# Substitutions in a minibinder against an Enterobacter cloacae DUF3261 protein

The target was a DUF3261 domain-containing protein from Enterobacter cloacae.

Target sequence: MNAFYRVAALAATLLLAGCSHSTDTEETRPQAWLQPGTQVTLPPPGITPAIRSQQLLTGRFNGQTQSLLVLLNADGQKVTLAGLSSVGIRLFLATYDNTGIHTEQSVVMPQLPPASQVLADVMLSHWPLSAWQPQLPKGWTLKDTDTRRELRNPDGKLVTEIVYLQRNGKREPISIAQHVFKYHITIQYLGD

Starting binder sequence: DDEEVLTMVKFMEKEYPPERMMKYLADFKKRFAAAKTPEEREALADELYGQPFLYMYFGLEPQ

Here is the predicted structure of the unmutated complex.
């Protein structure tokens, strides 16, 4: 597992970037997969109040675990997401603004995916329902309780579930379960 | 269950066609067709379902 190289879905992201590279990316609506065959367009990148956090994401899938340190900054205009390995090597830096997603990748790992799927989960967990409702495909629902957010497909199947913990008057996501791709992300907040 | 696994394979073949992934999926189809027990099929399904996540989050391709 750890011998696997972070080279993702570059072919799947060709539709998002019709130019040679990220420097002069044409404005495109970034998309992520909710399930096989179903994409969603991400909400606009701005959020208020601003988010600045260091998060250790621990993914569990197929009985195995993998961790990613994430530095998340989001303000009223853009989201910046830096992913680091468990030993602190920067794997990617992604910025999502009104011109699209712009990704810088390590030369050592040139085939790293655009961060759109990680951004989708981050935005699902932090952005309000009102930002997501216009983006959802027909028949999909996104609903909140005080401690959970549930995304369901048209058949009523729970696709994504986000658990929240209330702290200091602020609701923070602490886990993301994706039941179709069968992964679970635990979010630990570092620093502050 | 077999139908769901094969649907996932078709999705991955269509949406994630880097050379190493395509080699993995071709080999996976052979192993899945050769599996004879429910335990073998379940283990193969568990292996497969991890691949889209590894790609999408970590950029990892199967060996």
């Amino acid at each position: 597992m750890n011998a696997f190289y972070r080279v993702a879905a570059l072919a799947a992201t060709l539709l998002l970037a019709g130019c040679s590279h990220s420097t002069d990316t044409e404005e495109t609506r970034p998309q992520a997969w909710l399930q096989p065959g179903t994409q969603v367009t991400l909400p606009p990148p701005g959020i208020t109040p601003a988010i600045r956090s260091q998060q250790l994401l621990t993914g569990r899938f197929n009985g195995q675990t993998q961790s990613l340190l994430v530095l998340l900054n989001a303000d009223g205009q853009k989201v910046t997401l830096a992913g680091l390995s468990s030993v602190g090597i920067r794997l990617f830096l992604a910025t999502y603004d009104n011109t699209g997603i712009h990704t810088e990748q390590s030369v050592v790992m040139p085939q790293l995916p655009p961060a759109s799927q990680v951004l989708a989960d981050v935005m699902l967990s932090h952005w309000p329902l009102s930002a997501w409702q216009p983006q959802l495909p027909k028949g999909w629902t996104l609903k909140d309780t005080d401690t959970r957010r549930e995304l369901r497909n048209p058949d009523g199947k729970l696709v994504t579930e986000i658990v929240y913990l209330q702290r200091n008057g602020k609701r923070e996501p602490i886990s993301i379960a994706q039941h179709v791709f069968k992964y679970h992300i635990t979010i630990q907040y570092l620093g502050d | 269950d077999d139908e769901e696994v094969l649907t996932m394979v078709k999705f991955m073949e269509k949406e994630y066609p880097p050379e190493r992934m395509m080699k993995y999926l071709a080999d996976f189809k052979k192993r899945f067709a050769a599996a004879k027990t429910p335990e073998e099929r379940e283990a193969l399904a568990d292996e497969l379902y991890g691949q889209p996540f590894l790609y999408m989050y970590f950029g990892l391709e199967p060996q």

All structures and binding outcomes here came from computation, not from measurement.

## 1. Y16H, P52I and M56F

The first design combined Y16H, in a loop, with P52I and M56F in helix 3. Y16 had grazed target W33, P52 had grazed target F181, and M56 had rested against target Q117 and F181. Versus the starting design, this variant was probably an equally good binder, and it was set aside.

In a shifted pose, H16 made a backbone hydrogen bond to target Q111, F56 met target P114 and Q117, and I52 found no lasting partner. Binder D46 gained a salt bridge to target K182, while binder F11 and E15 lost contacts. Gains and losses may have cancelled.

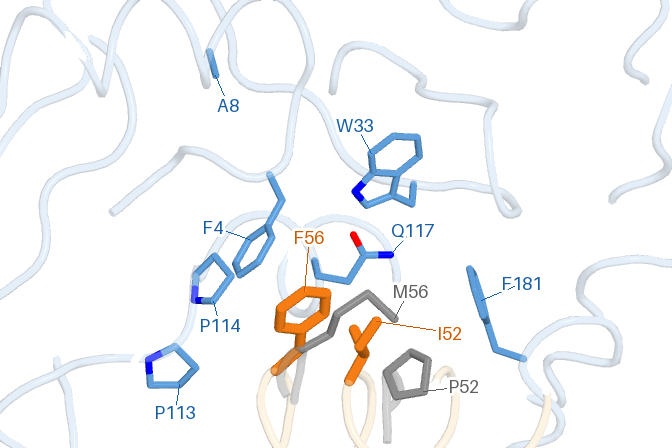
M56F and P52I near target W33, P113, P114, Q117 and F181, with old side chains gray, new ones orange and target residues blue. Only one of the repeated predictions is pictured each time, with dashes for its possible hydrogen bonds; the text goes by what most predictions agree on, which may be fewer bonds.

## 2. P52L

P52L alone replaced the helix 3 proline that had brushed target F181. Relative to the starting design, it was predicted to favor complex formation strongly, and this design became the current lead.

The pose shifted and L52 settled against target F181. Leucine plausibly offered the aromatic ring more nonpolar surface, and it generally suits a helix better than proline does. Isoleucine had not made this contact, although other substitutions accompanied it.

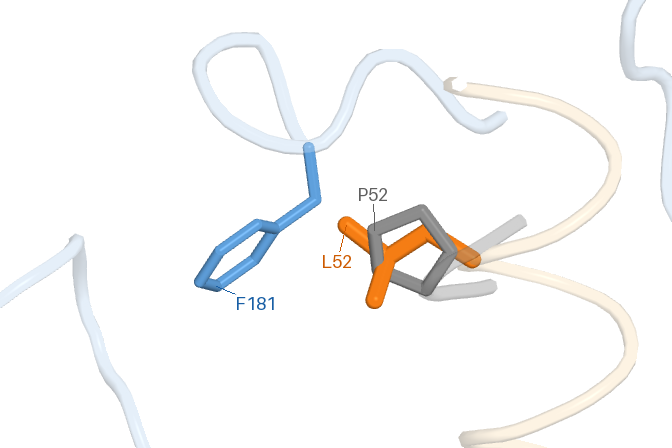
P52L beside target F181.

## 3. E4Q, R20I and E47V

E4Q, R20I and E47V fell in helices 1, 2 and 3, respectively. E4 had only skimmed target K182, as E47 had target N62, and R20 had no consistent contact. This binder was predicted to engage the target far less tightly than the current lead and was dropped.

Q4 lay against target P36 in an altered pose, while I20 and V47 held no lasting contact. Binder F11 lost target P36 and F181, and binder Y49 lost target K182. Swapping charges for greasy side chains without partners may have been costly, but no single substitution could be blamed.

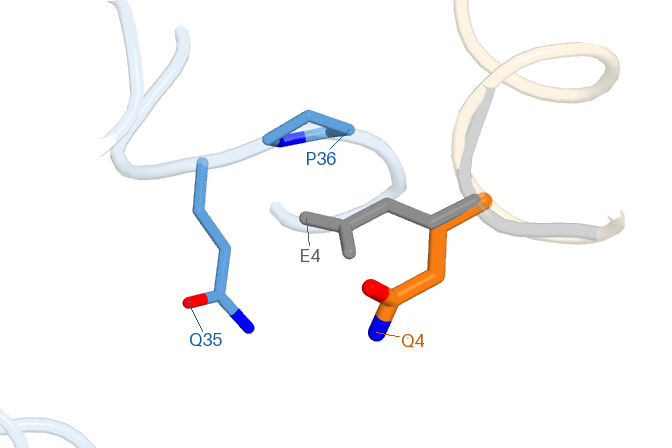
E4Q near target Q35 and P36, with the old binder laid onto the new pose.

## 4. F11V

F11V shrank a helix 1 residue that had touched target W33, P36 and F181. Versus the current lead, the variant was predicted to be the stronger binder, and it took over as lead.

V11 kept only target W33. As the pose moved, binder M8 also reached W33 and binder E4 reached target P36 and G37, though some contacts disappeared, including that of binder L52 with target F181. The smaller side chain may have let helix 1 seat better as a whole.

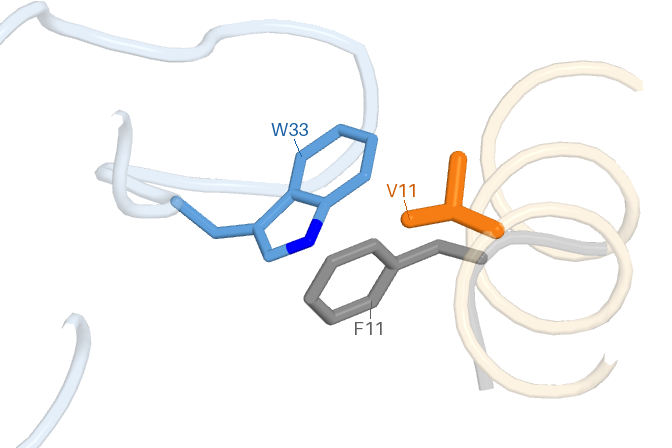
F11V beside target W33, with the old binder laid onto the new pose.

## 5. F53N

F53N changed a helix 3 residue nestled among target G59, F61, Y183 and I185. Relative to the current lead, it was predicted to disfavor complex formation severely and was not kept.

The complex could not be modelled with confidence. A small polar amide probably could not replace a phenyl ring on this aromatic and aliphatic patch.

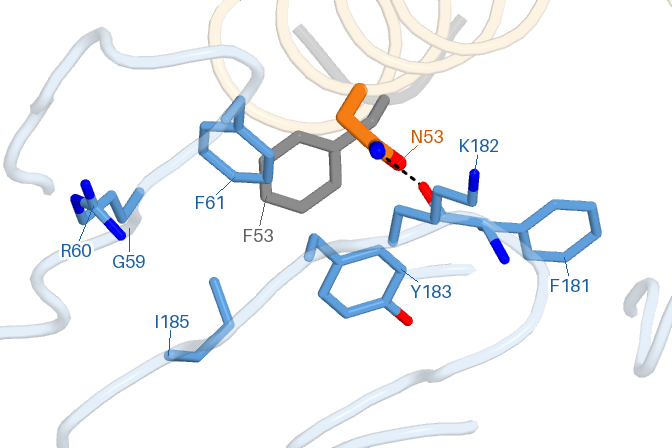
F53N with target G59, F61, Y183, I185 and their neighbors.

## 6. P18H

P18H replaced a loop proline in marginal contact with target Q111. The binder bearing it was expected to engage the target less tightly than the current lead, which stayed in place.

H18 made fuller contact with target Q111, and binder T7, L52 and L54 gained contacts. However, binder E4 lost target G37, E15 lost target P114, and D46 lost target K182. Proline restricts the backbone, so its removal may have changed how the loop positioned the helices.

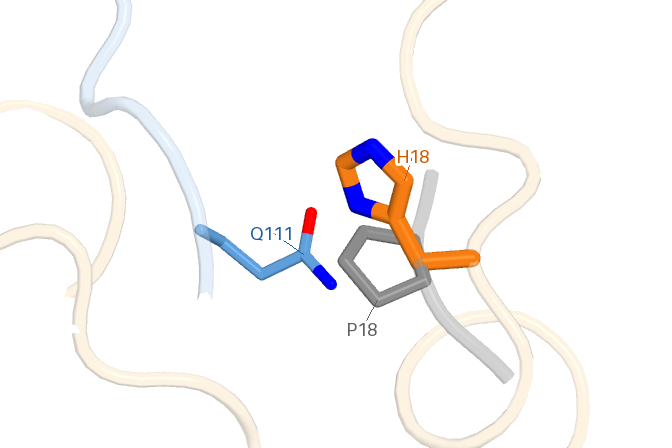
P18H beside target Q111, with the old binder laid onto the new pose.

## 7. E4L

E4L changed the helix 1 glutamate lying against target P36 and G37. Versus the current lead, the variant was computed to be a much weaker binder and was discarded.

L4 retained target P36 but not G37, and binder Y57 lost its packing against target Q117. These modest changes hardly explained so large an effect. The charge may have mattered, since acidic residues often stabilize the start of a helix.

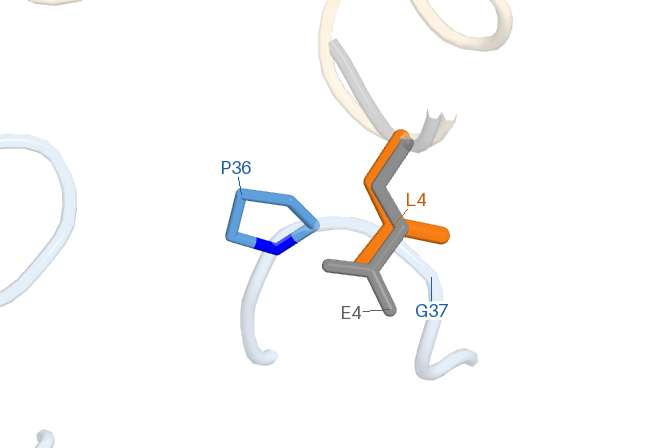
E4L near target P36 and G37, with the old binder laid onto the new pose.

## 8. E15T

E15T shortened a helix 1 side chain that had leaned on target P114. Relative to the current lead, it seemed to leave predicted complex formation unaffected, so the lead was unchanged.

T15 still touched target P114, suggesting that this contact needed neither glutamate's length nor its charge.

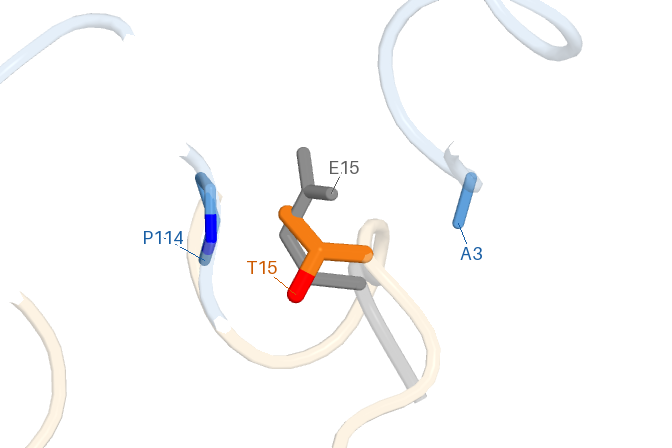
E15T with target A3 and P114.

## 9. E15Q

E15Q gave the same neighbor of target P114 an amide in place of its carboxylate. The resulting binder was modelled as engaging the target about as tightly as the current lead, and did not replace it.

Q15 preserved the contact. Proline offers no charge to pair with, which may explain the tolerance.

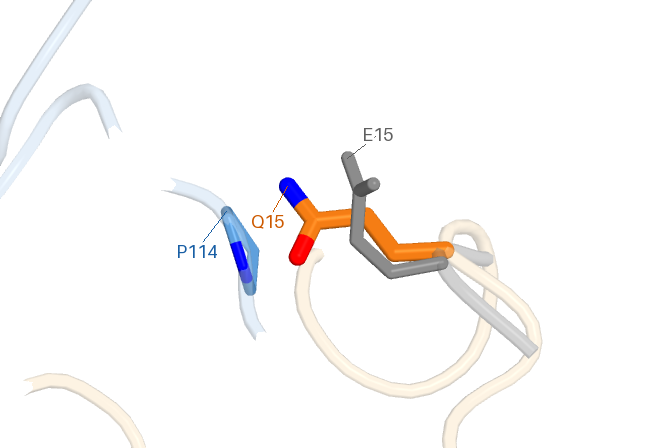
E15Q beside target P114.

## 10. F58L

F58L removed a helix 3 ring that had spanned target G59, Q66, S67 and L68. Versus the current lead, the variant was predicted to be by far the weaker binder and was left behind.

L58 reached only target Q66 and L68. The pose shifted, and a new salt bridge from binder E42 to target K182 evidently did not compensate. Hydrophobicity alone seemed insufficient without the broad, flat ring.

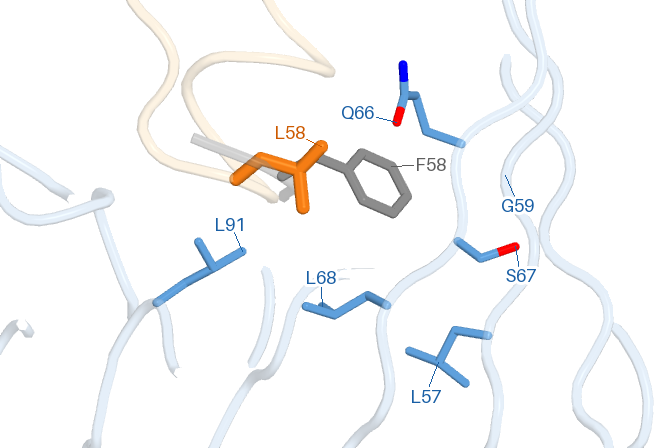
F58L among target G59, Q66, S67, L68 and nearby residues.

## 11. E15Q, E42Q and M56R

This design joined E15Q in helix 1 to E42Q and M56R in helix 3. E15 had touched target P114 and M56 target Q117, while E42 had no regular partner. Relative to the current lead, the combination was predicted to favor complex formation, and all three substitutions were carried forward.

Q15 and R56 kept the same partners, Q42 still had none, and binder Y57 lost its packing and backbone hydrogen bond with target Q117. The contacts therefore did not explain the gain. Each substitution made the binder less negative, which may have helped, but E15Q alone had been neutral and the others were not isolated.

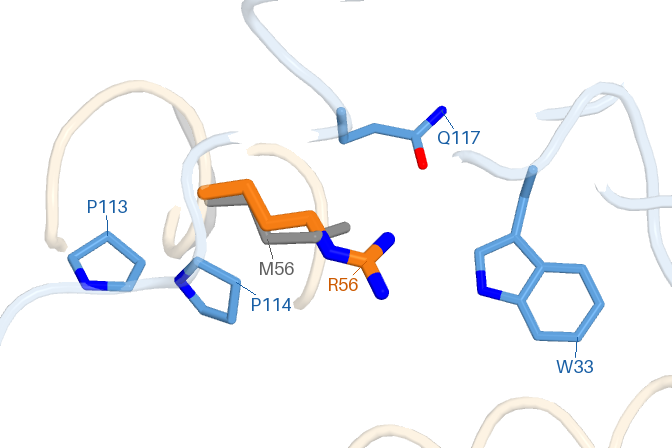
M56R near target W33, P113, P114 and Q117.

## 12. P18L

P18L replaced the loop proline, which by now sat against target Q111. The binder bearing it was predicted to engage the target much less tightly than the current lead, so proline stayed.

L18 still met target Q111, but the pose moved. Despite gains elsewhere, binder E4, M8 and Q15 lost target G37, W33 and P114, respectively. As with histidine, the likely cost was a less constrained loop that unseated helix 1.

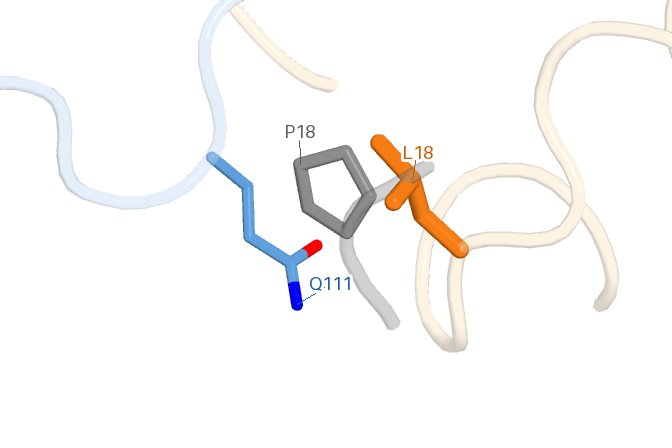
P18L beside target Q111.

## 13. E4D

E4D trimmed a methylene from the helix 1 residue contacting target P36 and G37. Versus the current lead, the variant was predicted to bind about equally well, and E4 was retained.

D4 kept both partners. Set beside E4L, this suggested that acidic or polar character mattered more here than length.

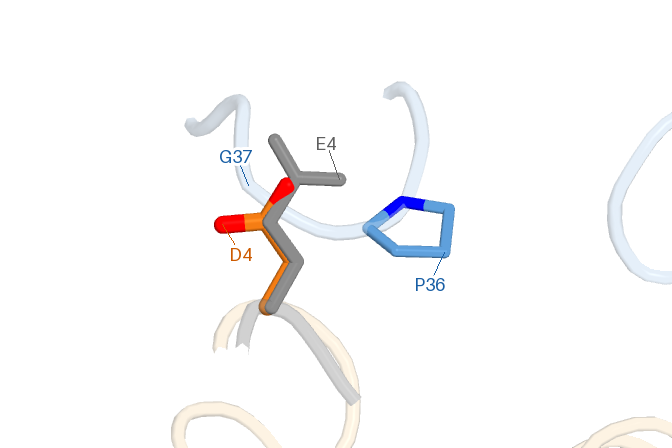
E4D near target P36 and G37.

## 14. E4Y, M8W and Y49V

E4Y and M8W in helix 1 came with Y49V in helix 3. E4 had touched target P36 and G37, M8 and Y49 had shared target P36 and F181, and M8 had also met target W33. Relative to the current lead, the set was predicted to disfavor complex formation heavily and was abandoned.

No reliable pose emerged. Larger rings on helix 1 may have crowded target P36 while valine withdrew aromatic surface, but these effects could not be separated.

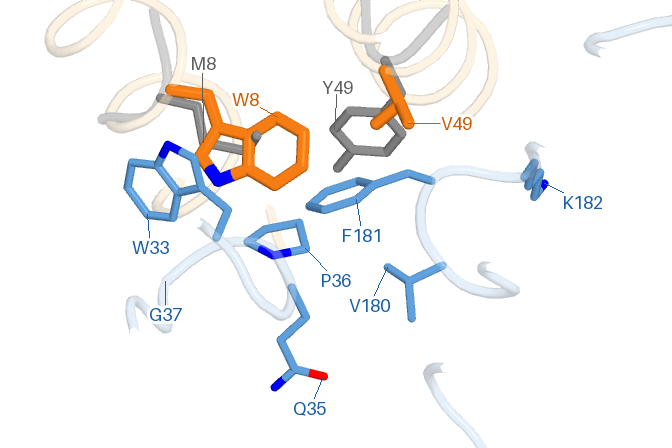
M8W and Y49V near target W33, P36 and F181, with the variant laid onto the earlier design's pose.

## 15. M8L

M8L altered only the helix 1 methionine that bridged target W33, P36 and F181. This binder was expected to engage the target far less tightly than the current lead and was not adopted.

L8 held only target W33, while binder E4 lost target G37 and binder F58 lost target G59. Methionine's flexible, unbranched chain probably reached between the target's rings in a way that branched leucine could not.

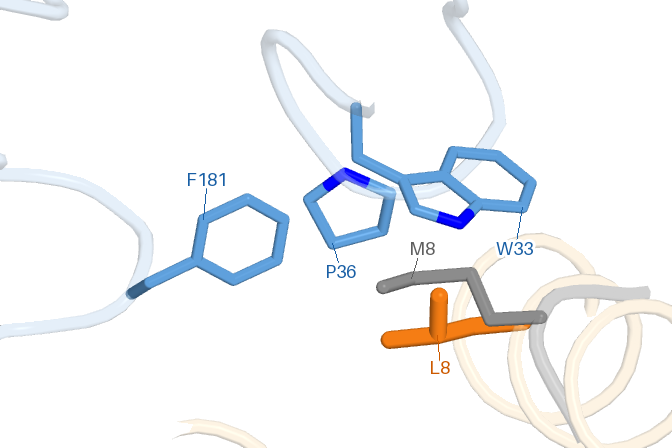
M8L among target W33, P36 and F181.

## 16. F58Q

F58Q put an amide at the helix 3 position covering target G59, Q66, S67 and L68. Versus the current lead, the variant was predicted to be a far weaker binder, so F58 remained.

Its placement on the target was too uncertain to interpret. Together with F58L, the result pointed to a need for the ring's shape and area.

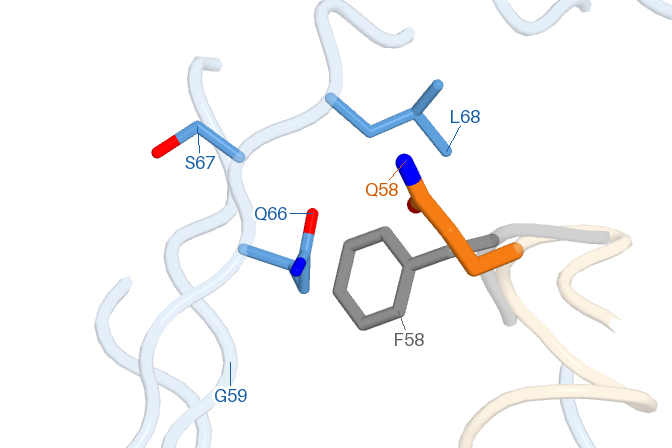
F58Q near target G59, Q66, S67 and L68, with the variant laid onto the earlier design's pose.

## The final design and what the target wants

The best design was design 11, carrying F11V, E15Q, E42Q, P52L and M56R. It was predicted to bind far better than the start, with a confidently modelled interface.

Final binder sequence: DDEEVLTMVKVMEKQYPPERMMKYLADFKKRFAAAKTPEERQALADELYGQLFLYRYFGLEPQ

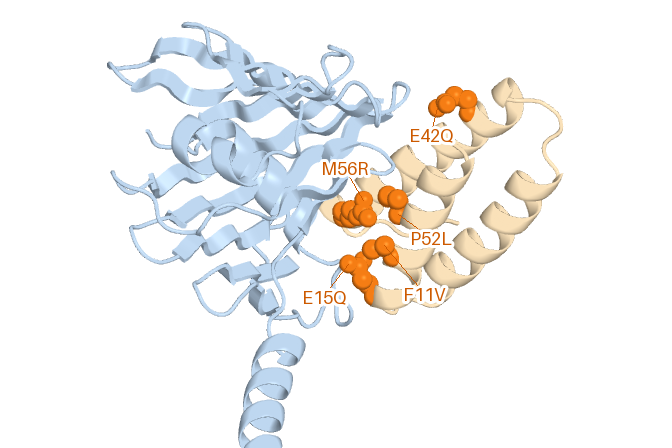
The whole final complex, with the target pale blue, the binder pale orange and side chains that differ from the start as orange spheres.

The predictions favored aromatic rings on binder helix 3: F53 against target G59, F61, Y183 and I185, and F58 across target G59 and Q66 to L68. Leucine was strongly preferred to proline at binder position 52, although its contact with target F181 did not persist. Binder Y49 lay against target P36 and F181, Y57 hydrogen-bonded to target D121, and D46 formed a salt bridge with target K182, but none of these was varied alone.

On binder helix 1, the predictions favored an acidic residue at 4 beside target P36 and G37, methionine at 8 among target W33, P36 and F181, and compact valine at 11, followed by proline at loop position 18. Position 15 accepted glutamate, glutamine or threonine, and binder Q42 and R56 were supported only as part of a combination. The changes to avoid, by these predictions, were removing the ring at 53 or 58, replacing the proline at 18, and putting leucine at 4 or 8.